Designing a nanobody against a bacterial N-acetyltransferase

Target sequence: MIQKQSWKDEIRILITDEENLGSVQISIPSYVSDIFGKADALIYALFVDDAHRRCGVAKRLLQLAEQQAKLNGVKIIGLEFNKDESESFVFEWYLNNGYKPFNKESNLLIKKI

Starting nanobody, numbered sequentially along the chain: QVQLAESGGGLVQAGGSLRLSCAASGRTDSLYLMGWFRQAPGKERDFVAGIFISTGRTYYADSVKGRFTITRDNYKNTLYLQMDSLKPEDTAVYYCKGSEDDEDEDLILDVWGQGTLVTVSS

All structures and binding outcomes here are computed predictions, not measurements.

Round 1. We substitute Leu33→Ile in CDR1 and Leu107→Ile in CDR3. The starting design has no reliable pose on the target, so neither leucine has known contacts. Predicted affinity stays about level, and the starting design is retained. The variant also lacks a dependable pose. Both substitutions preserve size and hydrophobicity, which may be why little changes.

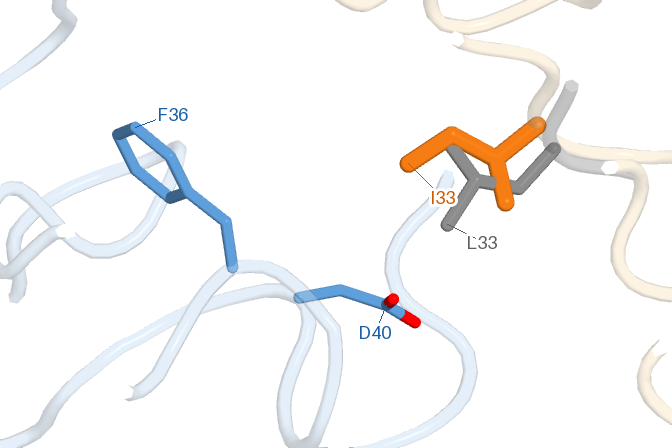
Leu33→Ile with target Phe36 and Asp40, with the old side chain in gray, the new one in orange and target residues in blue. Throughout, dashed lines are the polar contacts of just the one model drawn; the discussion ignores those that don't recur across predictions.

Round 2. Phe52→Trp and Arg57→Lys alter two CDR2 residues whose partners are still unknown. With this pair, the nanobody likely ranks below the starting design as a binder, and we drop it. The aromatic ring grows and the positive charge is kept, but without a trustworthy pose, contacts cannot explain the loss.

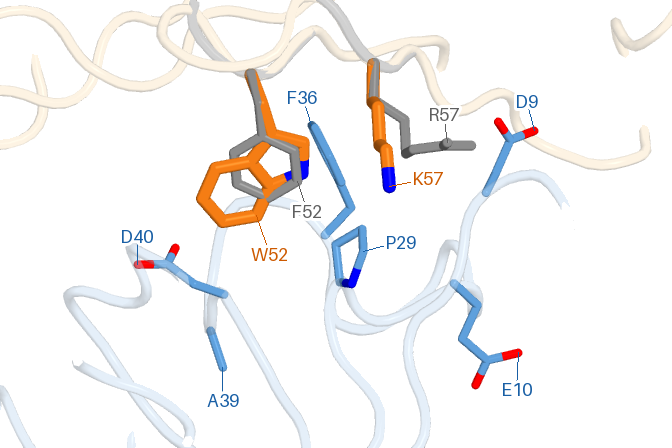
Phe52→Trp and Arg57→Lys, the old binder superimposed on the new pose, with target Asp9, Pro29, Phe36 and Asp40.

Round 3. Next come Leu33→Phe in CDR1 and Lys97→Ser at the base of CDR3, again with no established contacts. The variant is predicted to bind less tightly than the starting design and is set aside. Its placement remains uncertain, so we cannot tell whether the added bulk or the lost charge matters.

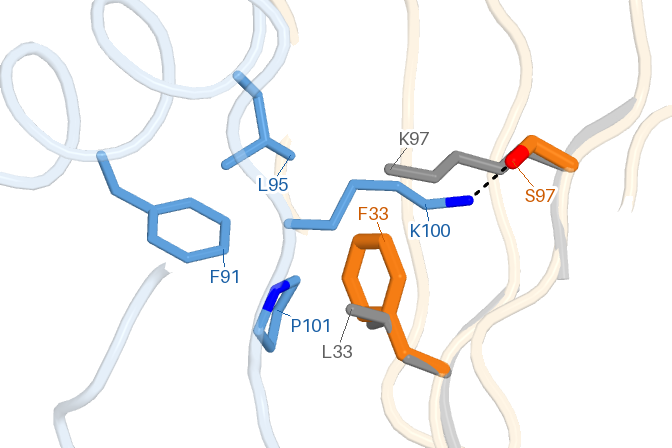
Leu33→Phe and Lys97→Ser, the old binder superimposed on the new pose, with target Phe91, Leu95, Lys100 and Pro101.

Round 4. Tyr32→Met in CDR1 and Asp101→Asn in CDR3 replace two more residues with no assigned partners. Together they disfavor predicted binding, so the starting design stands. No reliable pose emerges to show why, though the variant gives up both a hydrogen-bonding ring and a negative charge.

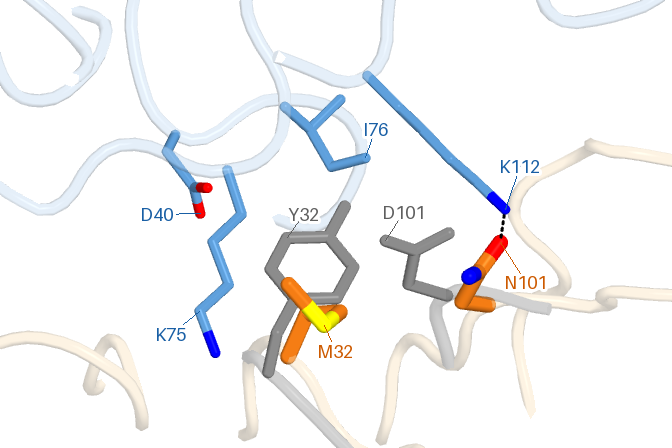
Tyr32→Met and Asp101→Asn, the old binder superimposed on the new pose, with target Asp40, Lys75, Ile76 and Lys112.

Round 5. We try Phe52→Tyr and Ser54→Val in CDR2, where contacts remain undefined. Predicted affinity falls relative to the starting design, and neither is kept. One position gains a hydroxyl and the other loses one, but the pose is too uncertain to suggest a cause.

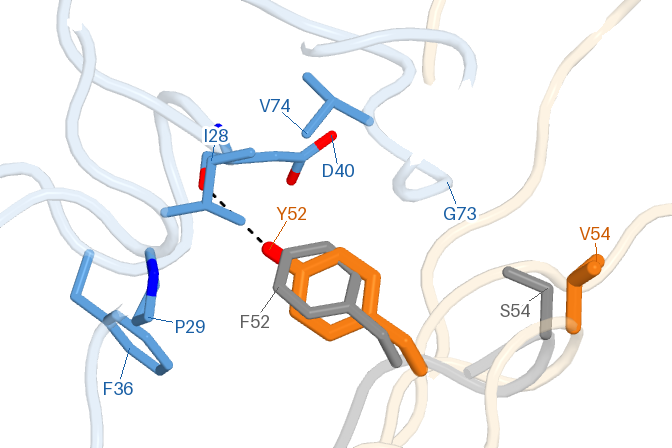
Phe52→Tyr and Ser54→Val with target Ile28, Pro29, Asp40 and Gly73.

Round 6. Glu103→Gln and Asp106→Gln neutralize two CDR3 acids, neither with a known partner. The variant likely ranks alongside the starting design as a binder, and does not replace it. It too has no settled pose, so this says little about what those charges could do in a well-formed interface.

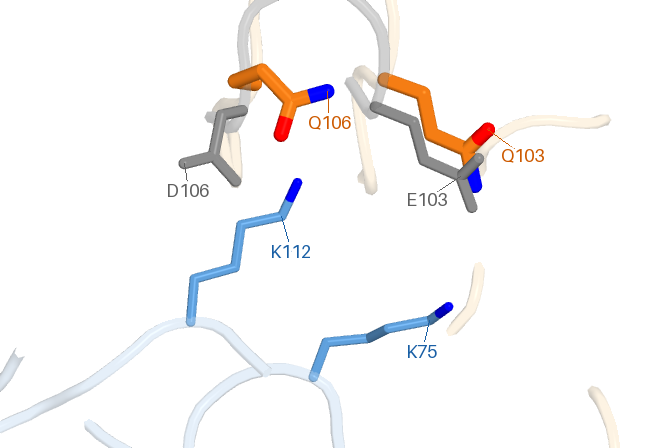
Asp106→Gln and Glu103→Gln with target Lys75 and Lys112.

Round 7. Tyr59→Phe in CDR2 is paired with Leu107→Ile in CDR3, and neither original residue has defined contacts. The variant is predicted to bind more tightly and becomes the best design so far, carrying both substitutions forward. It also has a credible pose. Binder Phe59 rests against target Asp9, Pro29, Tyr31 and Phe36, while binder Ile107 just grazes target Lys112. A ring without a hydroxyl may suit this largely nonpolar patch, although neither substitution is tested alone.

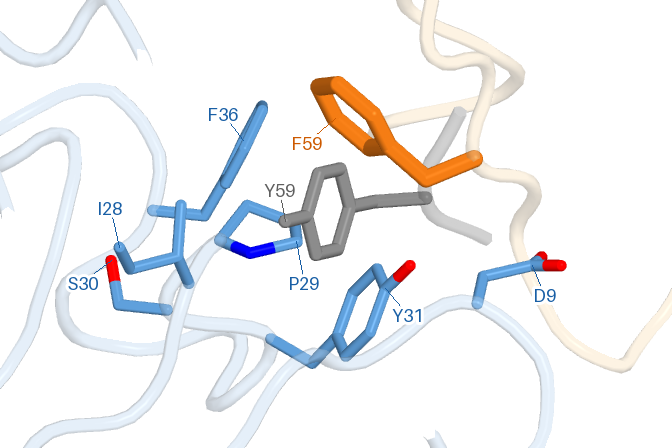
Tyr59→Phe with target Asp9, Pro29, Tyr31 and Phe36.

Round 8. Consider Tyr32→Lys with Asp101→Asn. Binder Tyr32 hydrogen-bonds to target Asp40 and lies against it and Lys75, while binder Asp101 forms salt bridges with target Lys75 and Lys112. The pair strongly disfavors predicted binding and is discarded. The pose is no longer reliable. Plausibly, adding a positive charge and removing a negative one beside two target lysines spoils the charge match.

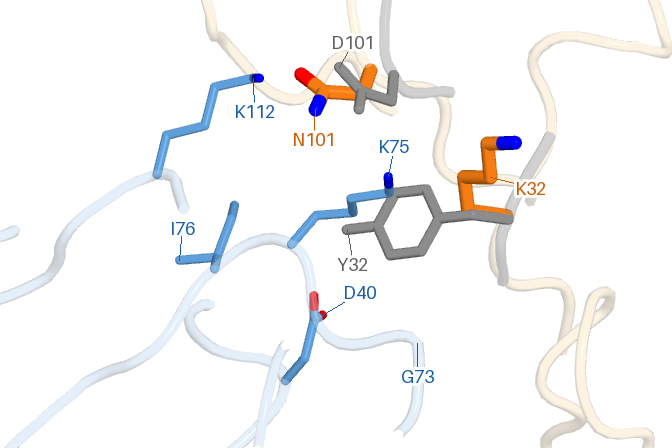
Tyr32→Lys and Asp101→Asn, superimposed on the earlier design's pose, with target Asp40, Lys75 and Lys112.

Round 9. Leu33→Tyr and Ser54→Leu enlarge two binder residues that only brush target Asp40 and Gly73, respectively. Predicted affinity falls sharply relative to the best design so far, which we keep. The variant cannot be placed with confidence. Crowding is one possible reason, since a light contact does not guarantee spare room.

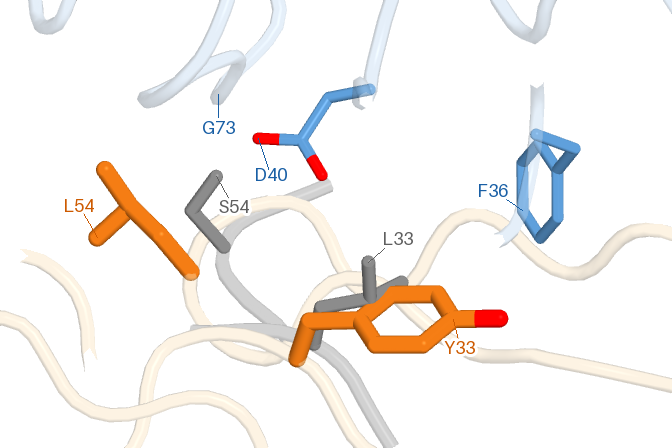
Leu33→Tyr and Ser54→Leu with target Phe36, Asp40 and Gly73.

Round 10. We make Phe52→Val and Arg57→Tyr. Binder Phe52 sits against target Ile28, Pro29, Asp40 and Gly73, and binder Arg57 leans on target Ile11. The variant likely ranks far below the best design so far as a binder and is dropped. No dependable pose remains. Valine may be too small to cover the ring's patch, or tyrosine too rigid to replace a flexible arginine.

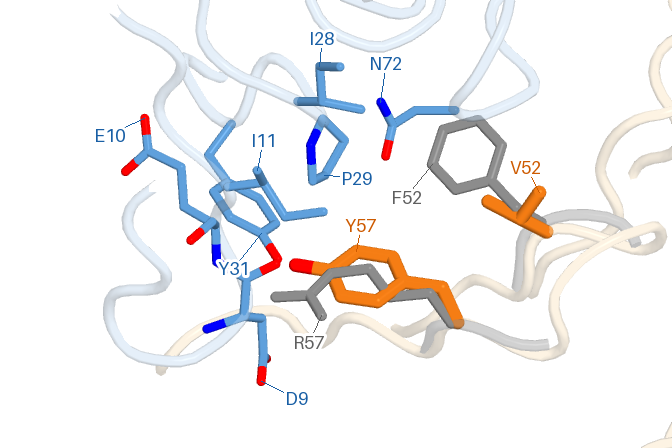
Arg57→Tyr and Phe52→Val, superimposed on the earlier design's pose, with target Ile11, Ile28 and Pro29.

Round 11. Phe52→Asp and Phe59→Tyr change two binder rings that both touch target Pro29, the first also reaching Ile28, Asp40 and Gly73, the second Asp9, Tyr31 and Phe36. The variant is predicted to bind far less tightly, and both phenylalanines stay. Its pose is uncertain. An acid near target Asp40 could be repelled, and the restored hydroxyl could be costly to bury.

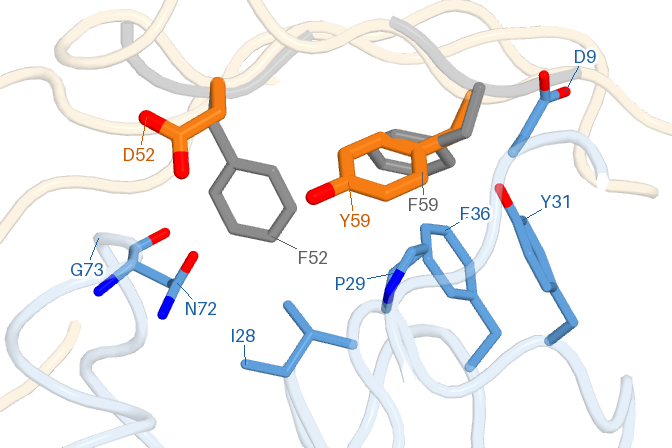
Phe59→Tyr and Phe52→Asp, superimposed on the earlier design's pose, with target Asp9, Ile28, Pro29 and Phe36.

Round 12. Now take Thr55→Val in CDR2 and Ile107→Val in CDR3. Binder Thr55 rests on target Asn72, and binder Ile107 has only its glancing contact with target Lys112. The pair strongly favors predicted binding, giving a new best design so far with both valines. Each keeps its predecessor's partner, so the contacts do not explain the gain. Swapping threonine's hydroxyl for a methyl may make burial against Asn72 easier, but the shorter side chain at 107 could matter too.

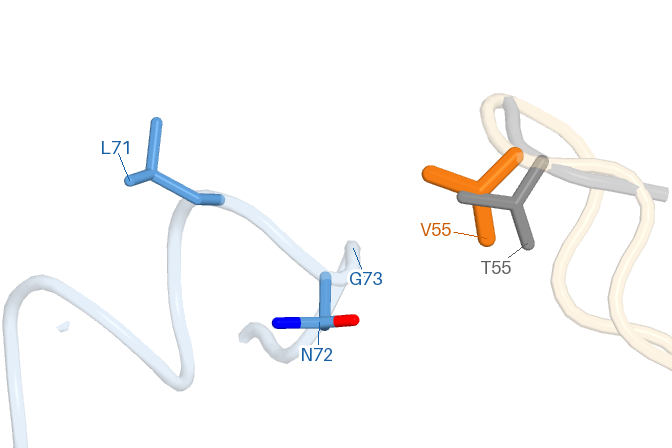
Thr55→Val with target Leu71, Asn72 and Gly73.

Round 13. The substitutions are Tyr32→Pro and Phe59→Tyr. Binder Tyr32 still contacts target Asp40 and Lys75, and binder Phe59 now lies on target Asp9 and Pro29. Predicted affinity drops steeply against the best design so far, so neither is adopted. The pose becomes unreliable. Proline cannot supply the hydrogen bond to Asp40 and may distort CDR1, while the hydroxyl at 59 is again a suspect.

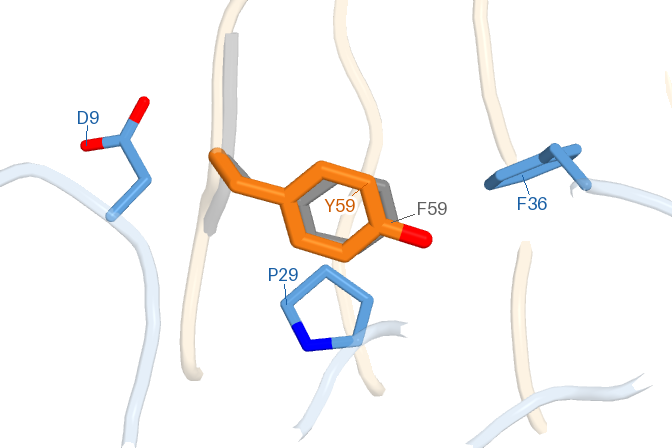
Phe59→Tyr, superimposed on the earlier design's pose, with target Asp9, Pro29 and Phe36.

Round 14. We combine Phe59→Met with Ile108→Phe. Binder Phe59 covers target Asp9 and Pro29, and Ile108 in CDR3 fits against target Ile76 and Lys112. The variant likely ranks far below the best design so far as a binder and is set aside, with no convincing pose. Both new residues are hydrophobic, which suggests that shape matters at one or both sites.

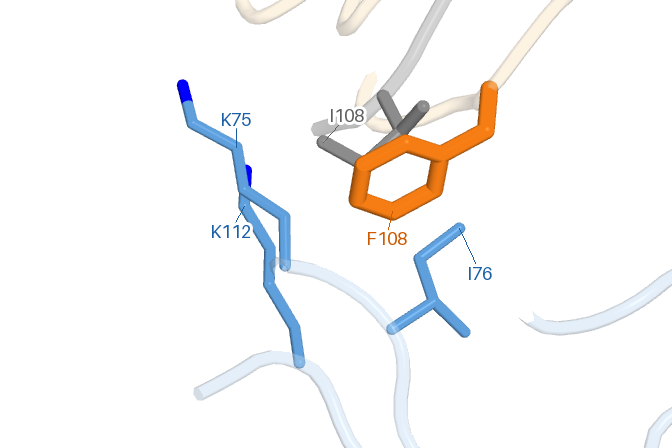
Ile108→Phe with target Lys75, Ile76 and Lys112.

Round 15. Val55→Ala and Asp101→Ser shorten two binder side chains, one resting on target Asn72 and the other paired with target Lys75 and Lys112. The variant is predicted to bind much less tightly, and we keep the previous design. No reliable contacts can be assigned. Alanine offers less packing surface and serine cannot form salt bridges, so either could account for the loss.

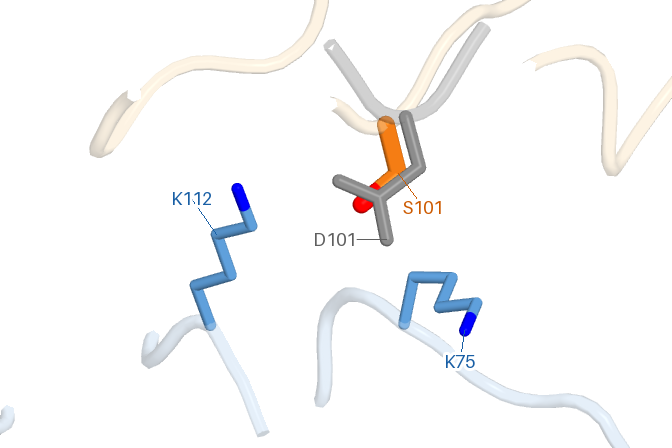
Asp101→Ser with target Lys75 and Lys112.

Round 16. Phe52→Lys comes with Asp110→Asn in CDR3. Binder Phe52 contacts target Ile28, Pro29, Asp40 and Gly73, whereas binder Asp110 only skims target Gly37. Together the substitutions strongly disfavor predicted binding and are dropped. The pose is again in doubt. Even with target Asp40 nearby, lysine may be a poor replacement for a flat nonpolar ring, though the lost acid could also contribute.

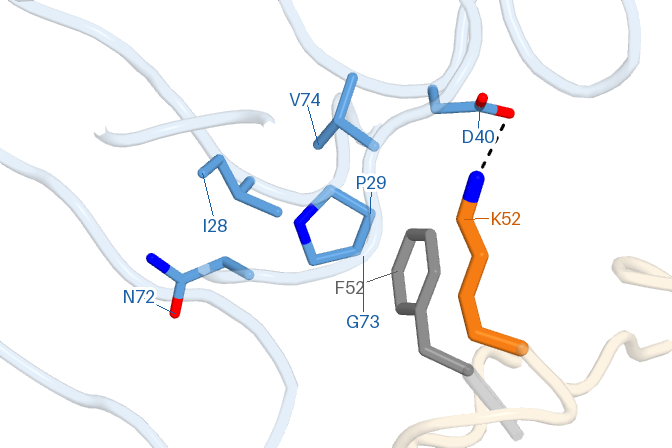
Phe52→Lys with target Ile28, Pro29, Asp40 and Gly73.

Round 17. We test Leu33→Val and Arg57→Tyr. Binder Leu33 now sits against target Phe36, and binder Arg57 against target Ile11. Predicted affinity falls far below that of the best design so far, which is retained. The variant has no trustworthy pose. Valine may fall short of Phe36, and tyrosine at 57 appears in a large loss again, though never on its own.

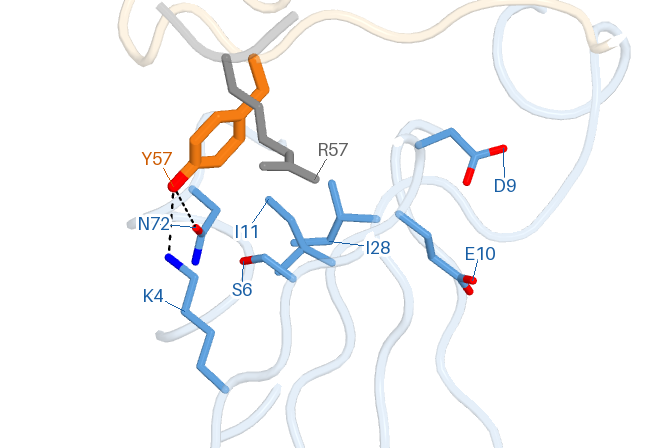
Arg57→Tyr with target Asp9, Glu10, Ile11 and Ile28.

Round 18. Arg57→Gln is paired with Ser99→Arg in CDR3. Binder Arg57 leans on target Ile11, while binder Ser99 makes no consistent target contact. The variant likely ranks above the best design so far as a binder, and both substitutions are kept. Binder Gln57 retains the Ile11 contact and hydrogen-bonds to the backbone of target Asp9 and Ile28. Binder Arg99 lies against target Phe36, hydrogen-bonds to the backbone of Gly37 and forms a salt bridge with Asp40. Framework Phe47 also gains contact with target Ile35. The added polar bonds plausibly explain the gain, but we cannot divide the credit between the substitutions.

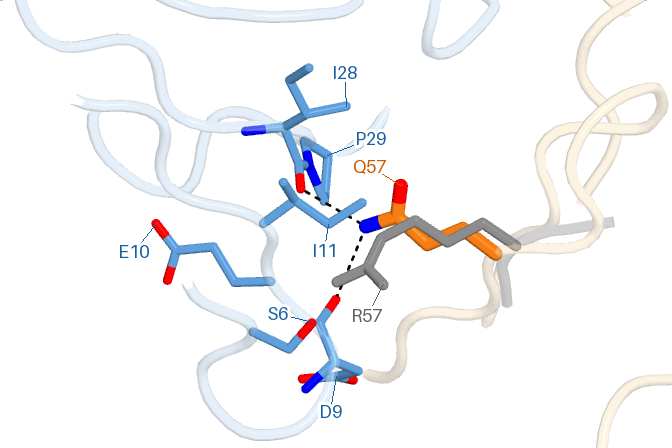
Arg57→Gln with target Asp9, Ile11 and Ile28.

The round 18 design is the best overall. It carries Thr55→Val, Arg57→Gln, Tyr59→Phe, Ser99→Arg and Leu107→Val, has a confidently modeled interface, and is predicted to bind far better than the starting nanobody.

Final sequence: QVQLAESGGGLVQAGGSLRLSCAASGRTDSLYLMGWFRQAPGKERDFVAGIFISVGQTFYADSVKGRFTITRDNYKNTLYLQMDSLKPEDTAVYYCKGREDDEDEDVILDVWGQGTLVTVSS

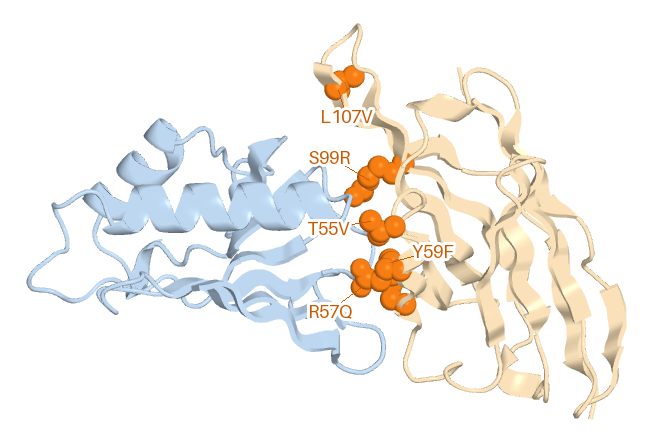
The whole final complex, with the target in pale blue, the binder in pale orange and side chains that differ from the start as orange spheres.

What does this target want from a binder? Because substitutions come in pairs, preferences at single positions are inferences. The predictions favor a hydrophobic surround for target Ile35 and Phe36, supplied by binder Leu33, framework Phe37 and Phe47, and Phe59, which also covers target Pro29. Binder Lys97 adds packing and a backbone hydrogen bond at Phe36. They also favor a plain aromatic ring at binder 52 against target Ile28, Gly73 and Val74, and branched nonpolar side chains at binder 55 against target Asn72 and at binder 108 against target Ile76. Valine at 107 belongs to the favored design but has no clear interface role.

Around this packing, the predictions favor matched polar groups. Target Asp40 takes a hydrogen bond from binder Tyr32 and a salt bridge from Arg99. Target Lys75 and Lys112 pair with binder Asp101, with Asp106 also reaching Lys112. Target Asp9 meets binder Gln57, the backbone of framework Tyr60 and the charge of framework Lys65.

The predictions argue against replacing binder Tyr32, Phe52 or Phe59, neutralizing Asp101, shrinking Val55, or putting aromatic rings at 33, 57 or 108. Every variant with one of those changes ranks lower in predicted binding.